# Substitutions in a minibinder against a putative levodione reductase

The target is a putative levodione reductase from Pseudomonadota.

Target sequence: MPTALVTGAADGIGRATAERLVREGWSVLAADRDADRLEWAAQAGIASLVADISSETDNARMVAHMEARFGGLDALALNAGVTGGGSIDSLSMAAFERVVAINLFGPVLGIKAALPLLRCSKQPAIAITSSTMGLAGYAENWAYCSTKHALIGLVRALARELGCEGIRINALCPGPTRTGMTRAMEAVAPEHFAMLTQKVPLQRWADPDEMAAVIAFLVSPAASYVTGHAMVADGGAMVGTGLVGPRTATAPAIPLEIQT

Starting binder, the first parent: SRALDEAIELFLEFANQHKNLDPNSEIYKDYSAVAEIVDKYLKTKDEEDSPYSEKEVLKPIFKVLYDHNPEVLFALNS

Computed backbone of the complex, before any changes:
Amino acid sequence: MPTALVTGAADGIGRATAERLVREGWSVLAADRDADRLEWAAQAGIASLVADISSETDNARMVAHMEARFGGLDALALNAGVTGGGSIDSLSMAAFERVVAINLFGPVLGIKAALPLLRCSKQPAIAITSSTMGLAGYAENWAYCSTKHALIGLVRALARELGCEGIRINALCPGPTRTGMTRAMEAVAPEHFAMLTQKVPLQRWADPDEMAAVIAFLVSPAASYVTGHAMVADGGAMVGTGLVGPRTATAPAIPLEIQT
Amino acid sequence: SRALDEAIELFLEFANQHKNLDPNSEIYKDYSAVAEIVDKYLKTKDEEDSPYSEKEVLKPIFKVLYDHNPEVLFALNS
């Protein structure tokens, strides 16, 4: 039976990933720093562990728990992360260090801790949740963007180091996804939510399970030749220039004789 | 709720970043108006006669973020 460790698993994409992998027959450990937010796992009968991914000791505990409970580790899904908004003029270095410690050092510590077990797997794989902000710049998000870009570099470099051992490593770059806060925005500010939605070619926000499906693919045998890849799942949001929105579902016809 | 707590936290990250702006700027004024709402909510939320519902706090937060920092609203994935 394949075994997986999912970090940042309290809600959103991480929870959906843990739930999907269990449905697909994986033995899963759901890890998050927030004990209260992990109660869903106990209620669902899914193994869970309270852990801070920026702690070397906690990463060792997560891996030790995988071995003790499931006898190994086949897939590492590194999904934990924090936002870090602010301008270059005013975001403190302490705030930036916190974002780096979680978004970049956390995944590095997780990989370093997990490698001995991954090397014993017959089909080892790593998926790291980056962002569309790992591929583009956004004003007053430079700290978050920097860490998410750095994960793409990490994936590319480690694919070239670990490939000869059969260990694959890829990033998911998610776009707009329906989470607790964005569901609240839809409910209380539907006009603004609709304006953001119109910028997405698929004209909707993803369900977290749609991101979980991409992660499940990346860590599965179906992705056996996919490594070092930054897989974008954003409903097409990034393929345009950003200057003109995509065609809507009911775009008006333009009479040909006017255009001549 | 959890969504409200997260929205307040996100709002405060941006509000603190804007406190050094020109007090006459539209950004400073907009964030300051929402900060008054958030402050009053936080000071009164445990009282029997709190003047604010969660919607009355969430909507101004999302509006100010949409008006001045809309890209962060796409980054709420984790």
């Amino acid at each position: 039976m394949p075994t997986a460790l999912v970090t940042g698993a309290a809600d959103g994409i991480g929870r959906a990933t843990a739930e999907r992998l269990v449905r697909e027959g994986w033995s899963v450990l759901a890890a998050d720093r927030d004990a209260d937010r992990l109660e869903w796992a106990a209620q669902a009968g899914i193994a869970s562990l309270v852990a801070d991914i920026s702690s070397e000791t906690d990463n060792a505990r997560m891996v030790a728990h995988m071995e003790a409970r499931f006898g190994g580790l086949d897939a590492l899904a590194l999904n934990a992360g924090v936002t870090g908004g602010g301008s270059i003029d005013s975001l403190s270095m302490a705030a930036f260090e916190r974002v780096v410690a979680i978004n970049l050092f956390g995944p590095v510590l997780g990989i370093k801790a997990a490698l001995p077990l991954l090397r014993c797997s017959k089909q080892p794989a790593i998926a790291i949740t980056s962002s569309t902000m790992g591929l583009a710049g956004y004003a007053e998000n430079w700290a978050y963007c920097s860490t998410k870009h750095a994960l793409i570099g990490l994936v590319r470099a480690l694919a070239r180091e670990l490939g000869c051992e059969g260990i694959r490593i890829n990033a998911l770059c998610p776009g707009p996804t329906r989470t607790g806060m964005t569901r609240a925005m839809e409910a209380v500010a539907p006009e603004h939510f609709a304006m953001l939605t119109q910028k997405v070619p698929l004209q909707r926000w993803a369900d977290p399970d749609e991101m979980a499906a991409v992660i499940a693919f990346l860590v599965s045998p179906a992705a056996s030749y996919v490594t070092g890849h930054a897989m974008v799942a954003d409903g097409g949001a990034m393929v345009g220039t950003g200057l003109v929105g995509p065609r809507t579902a009911t775009a008006p016809a333009i009479p040909l004789e006017i255009q001549t | 709720s959890r969504a409200l707590d997260e929205a307040i936290e996100l709002f405060l990250e941006f509000a603190n970043q804007h406190k050094n702006l020109d007090p006459n700027s539209e950004i400073y004024k907009d964030y300051s108006a929402v900060a008054e709402i958030v402050d009053k909510y936080l000071k009164t939320k445990d009282e029997e006669d709190s003047p604010y519902s969660e919607k009355e706090v969430l909507k101004p937060i999302f509006k100010v973020l949409y008006d001045h920092n809309p890209e962060v609203l796409f980054a709420l994935n984790s």

Every structure and binding effect described here is computed rather than measured.

## Trial 1

Binder Ala3 grazes target Gly180, Met181 and Ala184, while binder Glu13 skims target Thr83 to Gly85. What happens to binding with p.Ala3Glu and p.Glu13Ser?

Prediction: Binding probably stays level. Glu3 rests against target Gly180 and Ala184, and Ser13 remains marginal, suggesting that neither position contributes much here. The parent stays.

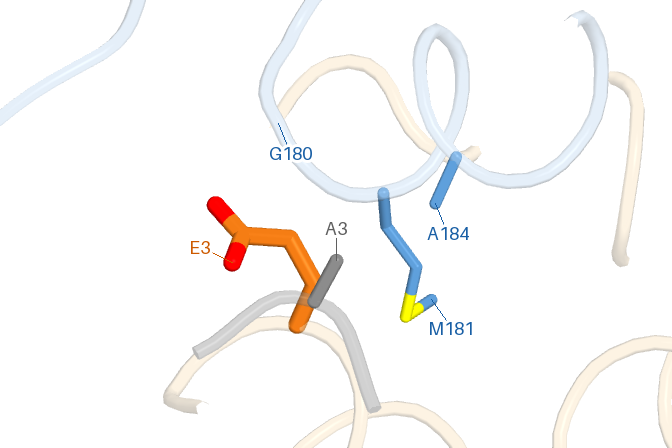
Close-up of p.Ala3Glu, with the old side chain gray, the new one orange, and target Gly180, Met181 and Ala184 blue. These views use one predicted model apiece and draw its polar contacts as dashes; the description keeps to bonds found in a majority of the models.

## Trial 2

Binder Phe14, in helix 1, lies against target Gly85. Is binding impaired by p.Phe14Gln?

Prediction: No, it's preserved. Gln14 finds no lasting partner, so the ring's contact seems dispensable. The parent is unchanged.

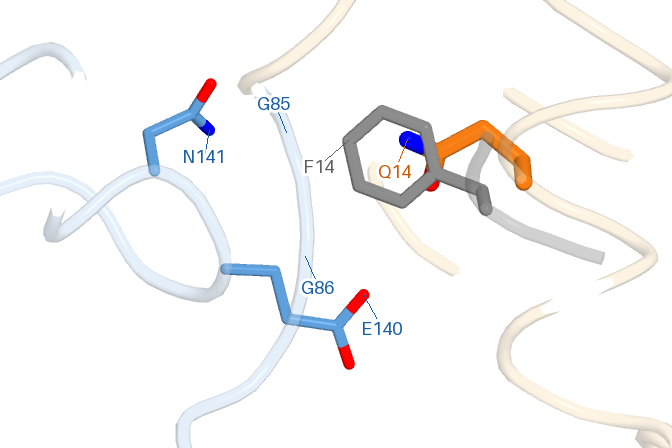
p.Phe14Gln with target Gly85, Gly86 and Glu140.

## Trial 3

Binder Lys59, in helix 3, just reaches target Val188. Should p.Lys59Arg be avoided?

Prediction: Not necessarily; it's neutral. Arg59 adds a salt bridge to target Glu191 and a hydrogen bond to the Val188 backbone, without evident benefit. The parent keeps lysine.

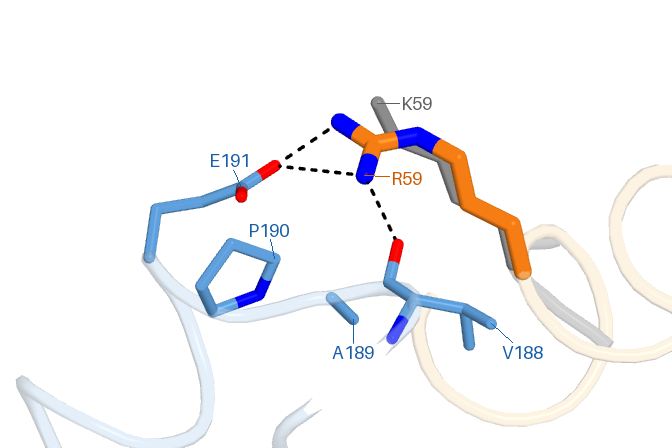
p.Lys59Arg with target Val188 and Glu191.

## Trial 4

The binder's last residue, Ser78, brushes target Asp11, Asn79 and Gly81. How does binding respond to p.Ser78Asn?

Prediction: It probably stays level. Asn78 also makes only glancing contacts, including target Tyr144 and Lys148, which may be why. It is not kept.

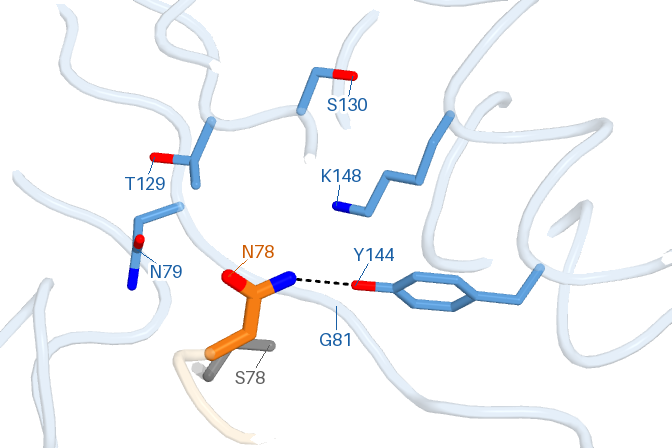
p.Ser78Asn with target Asn79, Tyr144 and Lys148.

## Trial 5

Binder Glu13 skims target Thr83 to Gly85, and binder Gln17 hydrogen-bonds to target Ser90 and Leu91. Binder Phe74 meets target Pro176, Leu196 and Trp205, and binder Leu76 meets target Thr179, Met181 and Thr182. Is binding impaired by p.Glu13Asp, p.Gln17Glu, p.Phe74Leu and p.Leu76Gln together?

Prediction: No, it's preserved. Asp13 disengages, and Leu74 retains only target Trp205. Glu17 hydrogen-bonds to target Ser87 but nears the like-charged Glu140, while the Gln76 backbone bonds to target Tyr144. Gains may offset losses, and the parent stays.

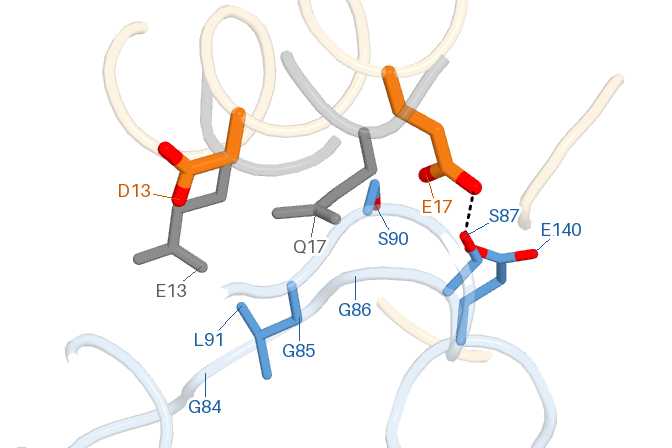
p.Gln17Glu and p.Glu13Asp with target Gly85, Ser87, Ser90 and Glu140.

## Trial 6

Asn77, in the binder's tail, touches target Ile13 and hydrogen-bonds to Thr177 and the Gly175 backbone. Should p.Asn77His be avoided?

Prediction: No, it boosts binding. His77 gives up those bonds and sits against target Ile13 and Pro174. A flat ring plausibly suits these nonpolar neighbors better than a small amide. This design becomes the parent.

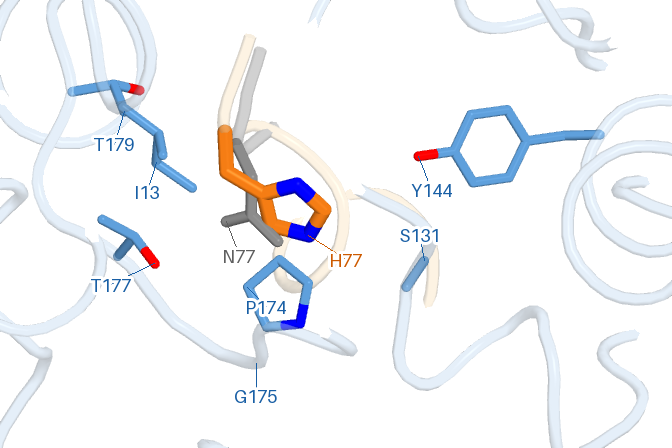
p.Asn77His with target Ile13, Pro174, Gly175 and Thr177.

## Trial 7

Binder Ala3 grazes the target helix at Gly180, while binder Glu13 now hydrogen-bonds to target Thr83 and the Gly85 backbone. What happens with p.Ala3Asn and p.Glu13Ile?

Prediction: Binding probably deteriorates. Asn3 bonds to the backbone of target Gly180, but isoleucine's side chain cannot replace glutamate's hydrogen bonds. That loss may be responsible, though neither substitution is tested alone. The parent stays.

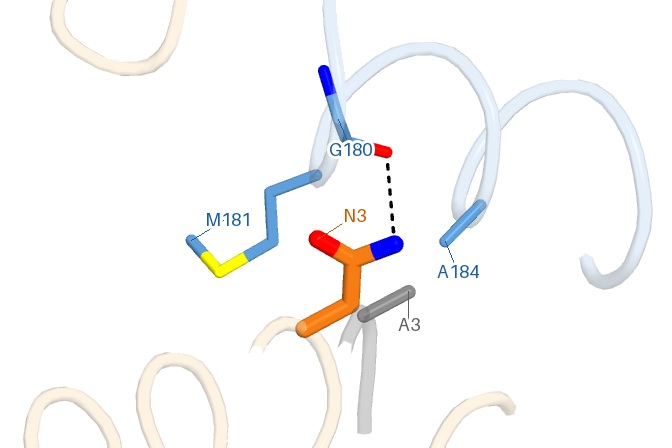
p.Ala3Asn with target Gly180, Met181 and Ala184.

## Trial 8

Binder Arg2 forms a salt bridge with target Asp34 but lies against the like-charged target Arg37, which pairs with binder Glu6. Is binding impaired by p.Arg2Tyr and p.Glu6Asp?

Prediction: Not at all; it's enhanced. Tyr2 rests on target Arg37, and Asp6 keeps the salt bridge despite nearby target Asp11. Relief of repulsion between the arginines is a plausible reason, although the credit belongs to the pair. Both enter the parent.

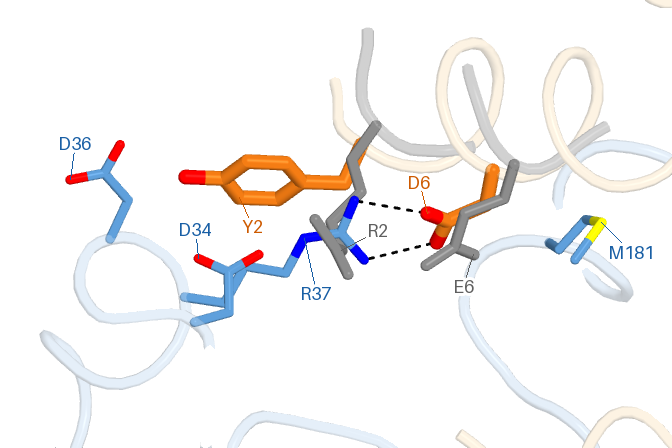
p.Glu6Asp and p.Arg2Tyr with target Asp34 and Arg37.

## Trial 9

In this parent, binder Ser78 lightly contacts target Asp11, Gly12 and Thr179. Should p.Ser78Asn be avoided here?

Prediction: Not necessarily; it's neutral again. Asn78 hydrogen-bonds to target Asn79, but a bond at a potentially mobile chain end may be worth little. Serine stays.

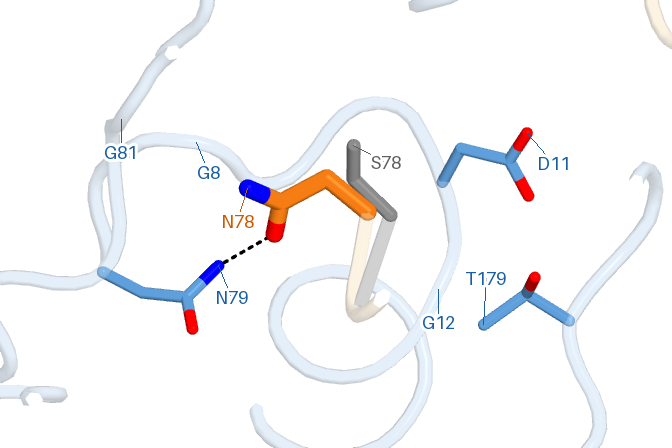
p.Ser78Asn with target Asp11, Asn79 and Thr179.

## Trial 10

Binder Glu13, in helix 1, nestles along target Thr83, Gly84 and Gly85, hydrogen-bonding to each. What happens when the binder carries p.Glu13Pro?

Prediction: Binding probably deteriorates. Pro13 only brushes target Gly85, and binder Gln17 shifts away from target Ser90. Proline likely costs both hydrogen bonds and helix regularity. Serine and aspartate may have been tolerated earlier because Glu13 was then scarcely engaged. The parent stays.

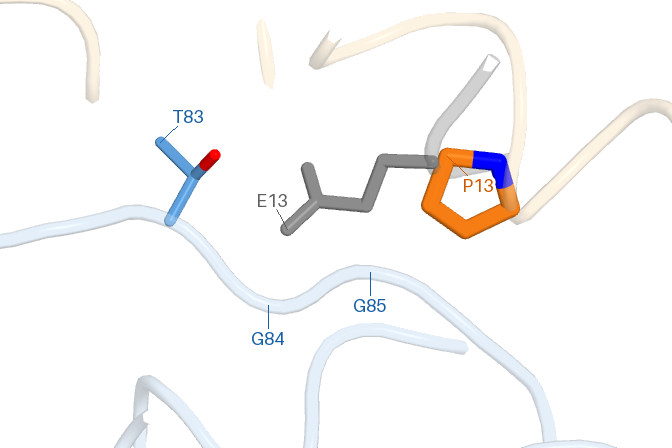
p.Glu13Pro with target Thr83, Gly84 and Gly85.

## Trial 11

Binder Tyr2 touches target Arg37, and binder Asn69 hydrogen-bonds to target Glu140. In binder helix 4, Phe74 meets target Pro176, Leu196 and Trp205, while Ala75 meets target Met133 and Tyr144. Is binding impaired by p.Tyr2Trp, p.Asn69His, p.Phe74Val and p.Ala75Phe?

Prediction: Yes, impaired. Trp2 and His69 keep the old partners, but Val74 loses target Trp205, and Phe75 trades target Tyr144 for Thr132 and Tyr138. Redistributing bulk on helix 4 may spoil its fit, though no single cause is isolated. None is kept.

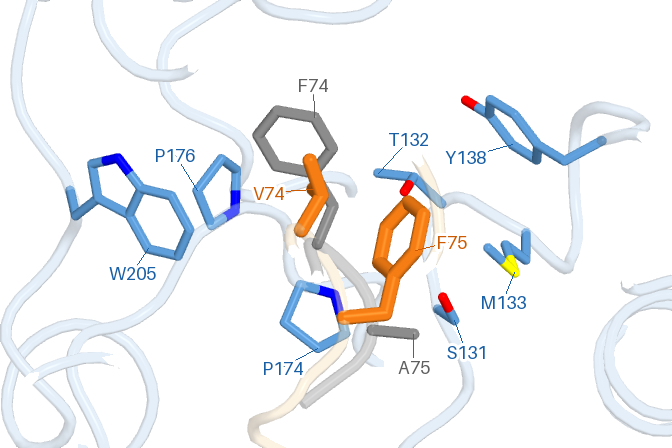
p.Ala75Phe and p.Phe74Val with target Met133, Tyr138, Pro176 and Trp205.

## Trial 12

Binder Leu58, in helix 3, leans on target Ala184 and Val188. Should p.Leu58Thr be avoided?

Prediction: Yes, binding drops. Thr58 reaches only Val188. A shorter, more polar side chain probably covers this hydrophobic patch less well. The parent keeps leucine.

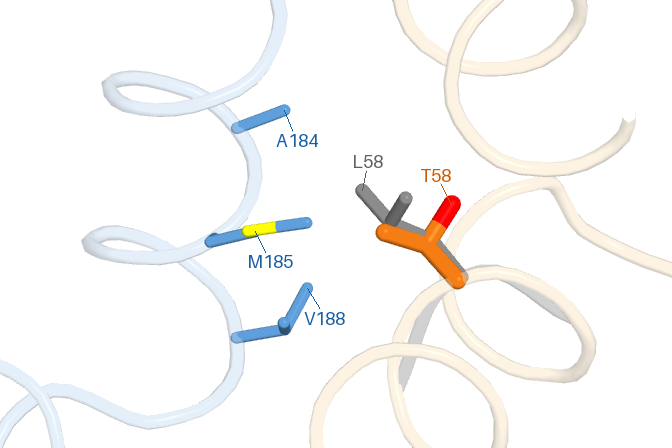
p.Leu58Thr with target Ala184, Met185 and Val188.

## Trial 13

Binder Tyr2 rests on target Arg37, and binder Phe74 on target Pro176, Leu196 and Trp205. How does binding respond to p.Tyr2Arg with p.Phe74Leu?

Prediction: It probably deteriorates. Leu74 keeps the same neighbors, whereas Arg2 restores a positive charge beside target Arg37. Repulsion would agree with trial 8, but losing the ring at 74 could also matter. The parent stays.

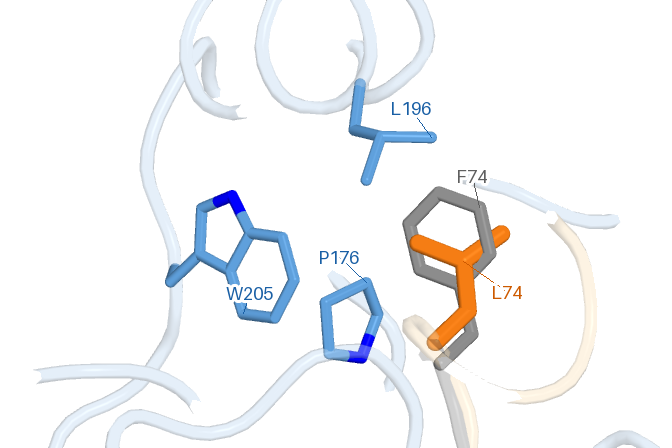
p.Phe74Leu with target Pro176, Leu196 and Trp205.

## Trial 14

Binder Ile27, in helix 2, has no stable target partner. Binder Lys59, Glu71 and Val72 touch target Val188, Tyr138 and Thr83, respectively. Is binding impaired by p.Ile27Val, p.Lys59Arg, p.Glu71Ala and p.Val72Leu?

Prediction: Not at all; it's enhanced. Arg59 pairs with target Glu191 and bonds to the Val188 backbone. Ala71 and Leu72 keep the old partners, and Val27 still has none. Arg59 made those bonds without benefit in trial 3, so the gain may depend on its companions or the changed parent. All four carry forward.

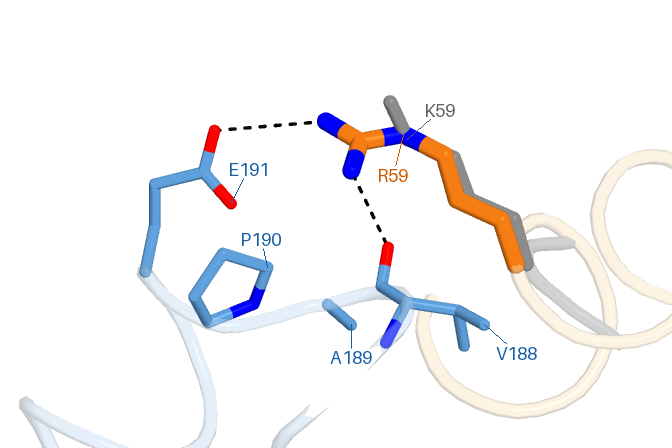
p.Lys59Arg with target Val188 and Glu191.

## Trial 15

Binder Gln17 hydrogen-bonds to target Gly85 and Ser90, binder Asn69 to target Glu140 and Asn141, and the binder's Ser78 backbone to target Thr179. Binder Ala71 touches target Tyr138. Should the combination of p.Gln17Ala, p.Asn69Pro, p.Ala71Val and p.Ser78Asn be avoided?

Prediction: Yes, binding drops sharply. Those hydrogen bonds disappear, although Ala17 bonds to target Ser90 through its backbone and Val71 still meets target Tyr138. Since p.Ser78Asn was neutral in earlier parents, positions 17 and 69 are likelier causes, but neither is isolated. The parent stays.

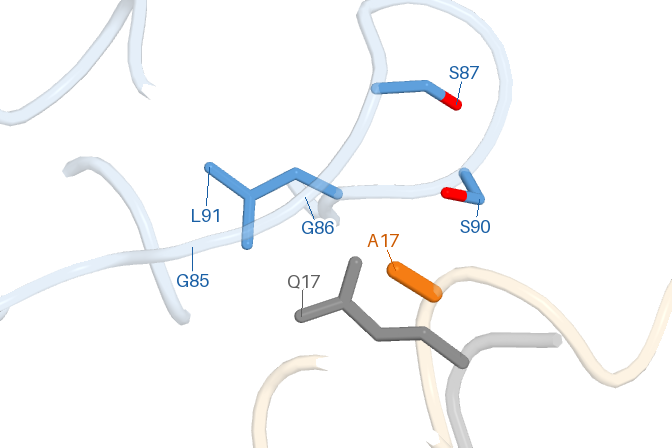
p.Gln17Ala with target Gly85, Gly86, Ser90 and Leu91.

## Trial 16

Binder Gln17 lies against target Ser90 and Leu91, hydrogen-bonding to Ser90 and the Gly85 backbone. What happens with p.Gln17Val?

Prediction: Binding probably deteriorates. Val17 merely touches target Ser90. This loop appears to suit a longer, polar side chain, consistent with the tolerance of glutamate in trial 5. Glutamine stays.

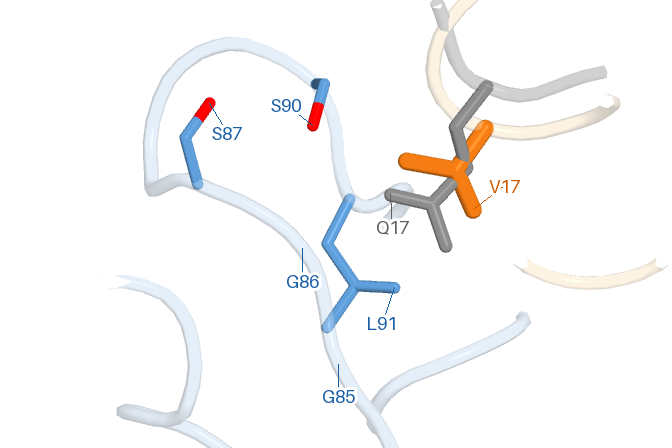
p.Gln17Val with target Gly85, Ser90 and Leu91.

## The final design and what the target wants

The best design comes from trial 14 and is predicted to bind far better than the start, with a confidently modelled interface. It carries p.Arg2Tyr, p.Glu6Asp, p.Ile27Val, p.Lys59Arg, p.Glu71Ala, p.Val72Leu and p.Asn77His.

Final sequence: SYALDDAIELFLEFANQHKNLDPNSEVYKDYSAVAEIVDKYLKTKDEEDSPYSEKEVLRPIFKVLYDHNPALLFALHS

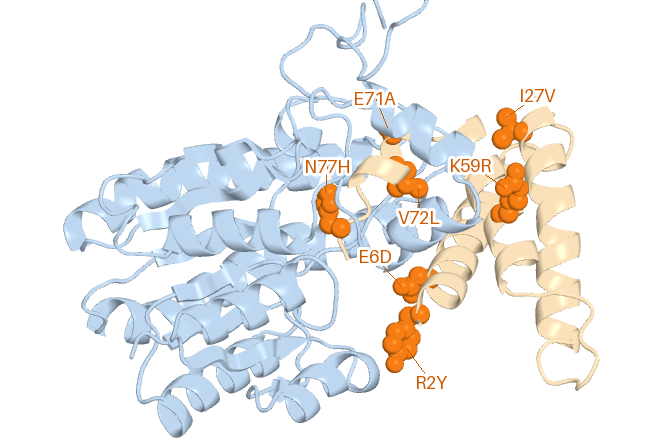
The final complex, with the target pale blue, the binder pale orange and side chains that differ from the start as orange spheres.

The predictions favor hydrophobic coverage of the target from Met181 to Leu196. Binder Leu58 does better there than threonine, and Phe62, Tyr66, Leu73 and Leu76 extend the contact, though none of these is tested alone. Nearby, the favored binder keeps a large nonpolar residue at 74 against target Trp205, a small one at 75, and histidine at 77 against target Ile13 and Pro174.

Elsewhere they favor hydrogen bonding: binder Gln17 at the target loop from Gly85 to Leu91 and, less certainly, binder Asn69 at target Glu140 and Asn141. Charges are best matched, with binder Asp6 and an uncharged Tyr2 at target Arg37, binder Glu13 finally paired with target Arg98, and binder Arg59 with target Glu191.

The predictions argue against proline at binder position 13, short nonpolar residues at 17 and threonine at 58. On the evidence of combinations only, they also disfavor arginine at 2, isoleucine at 13, proline at 69 and moving bulk from 74 to 75.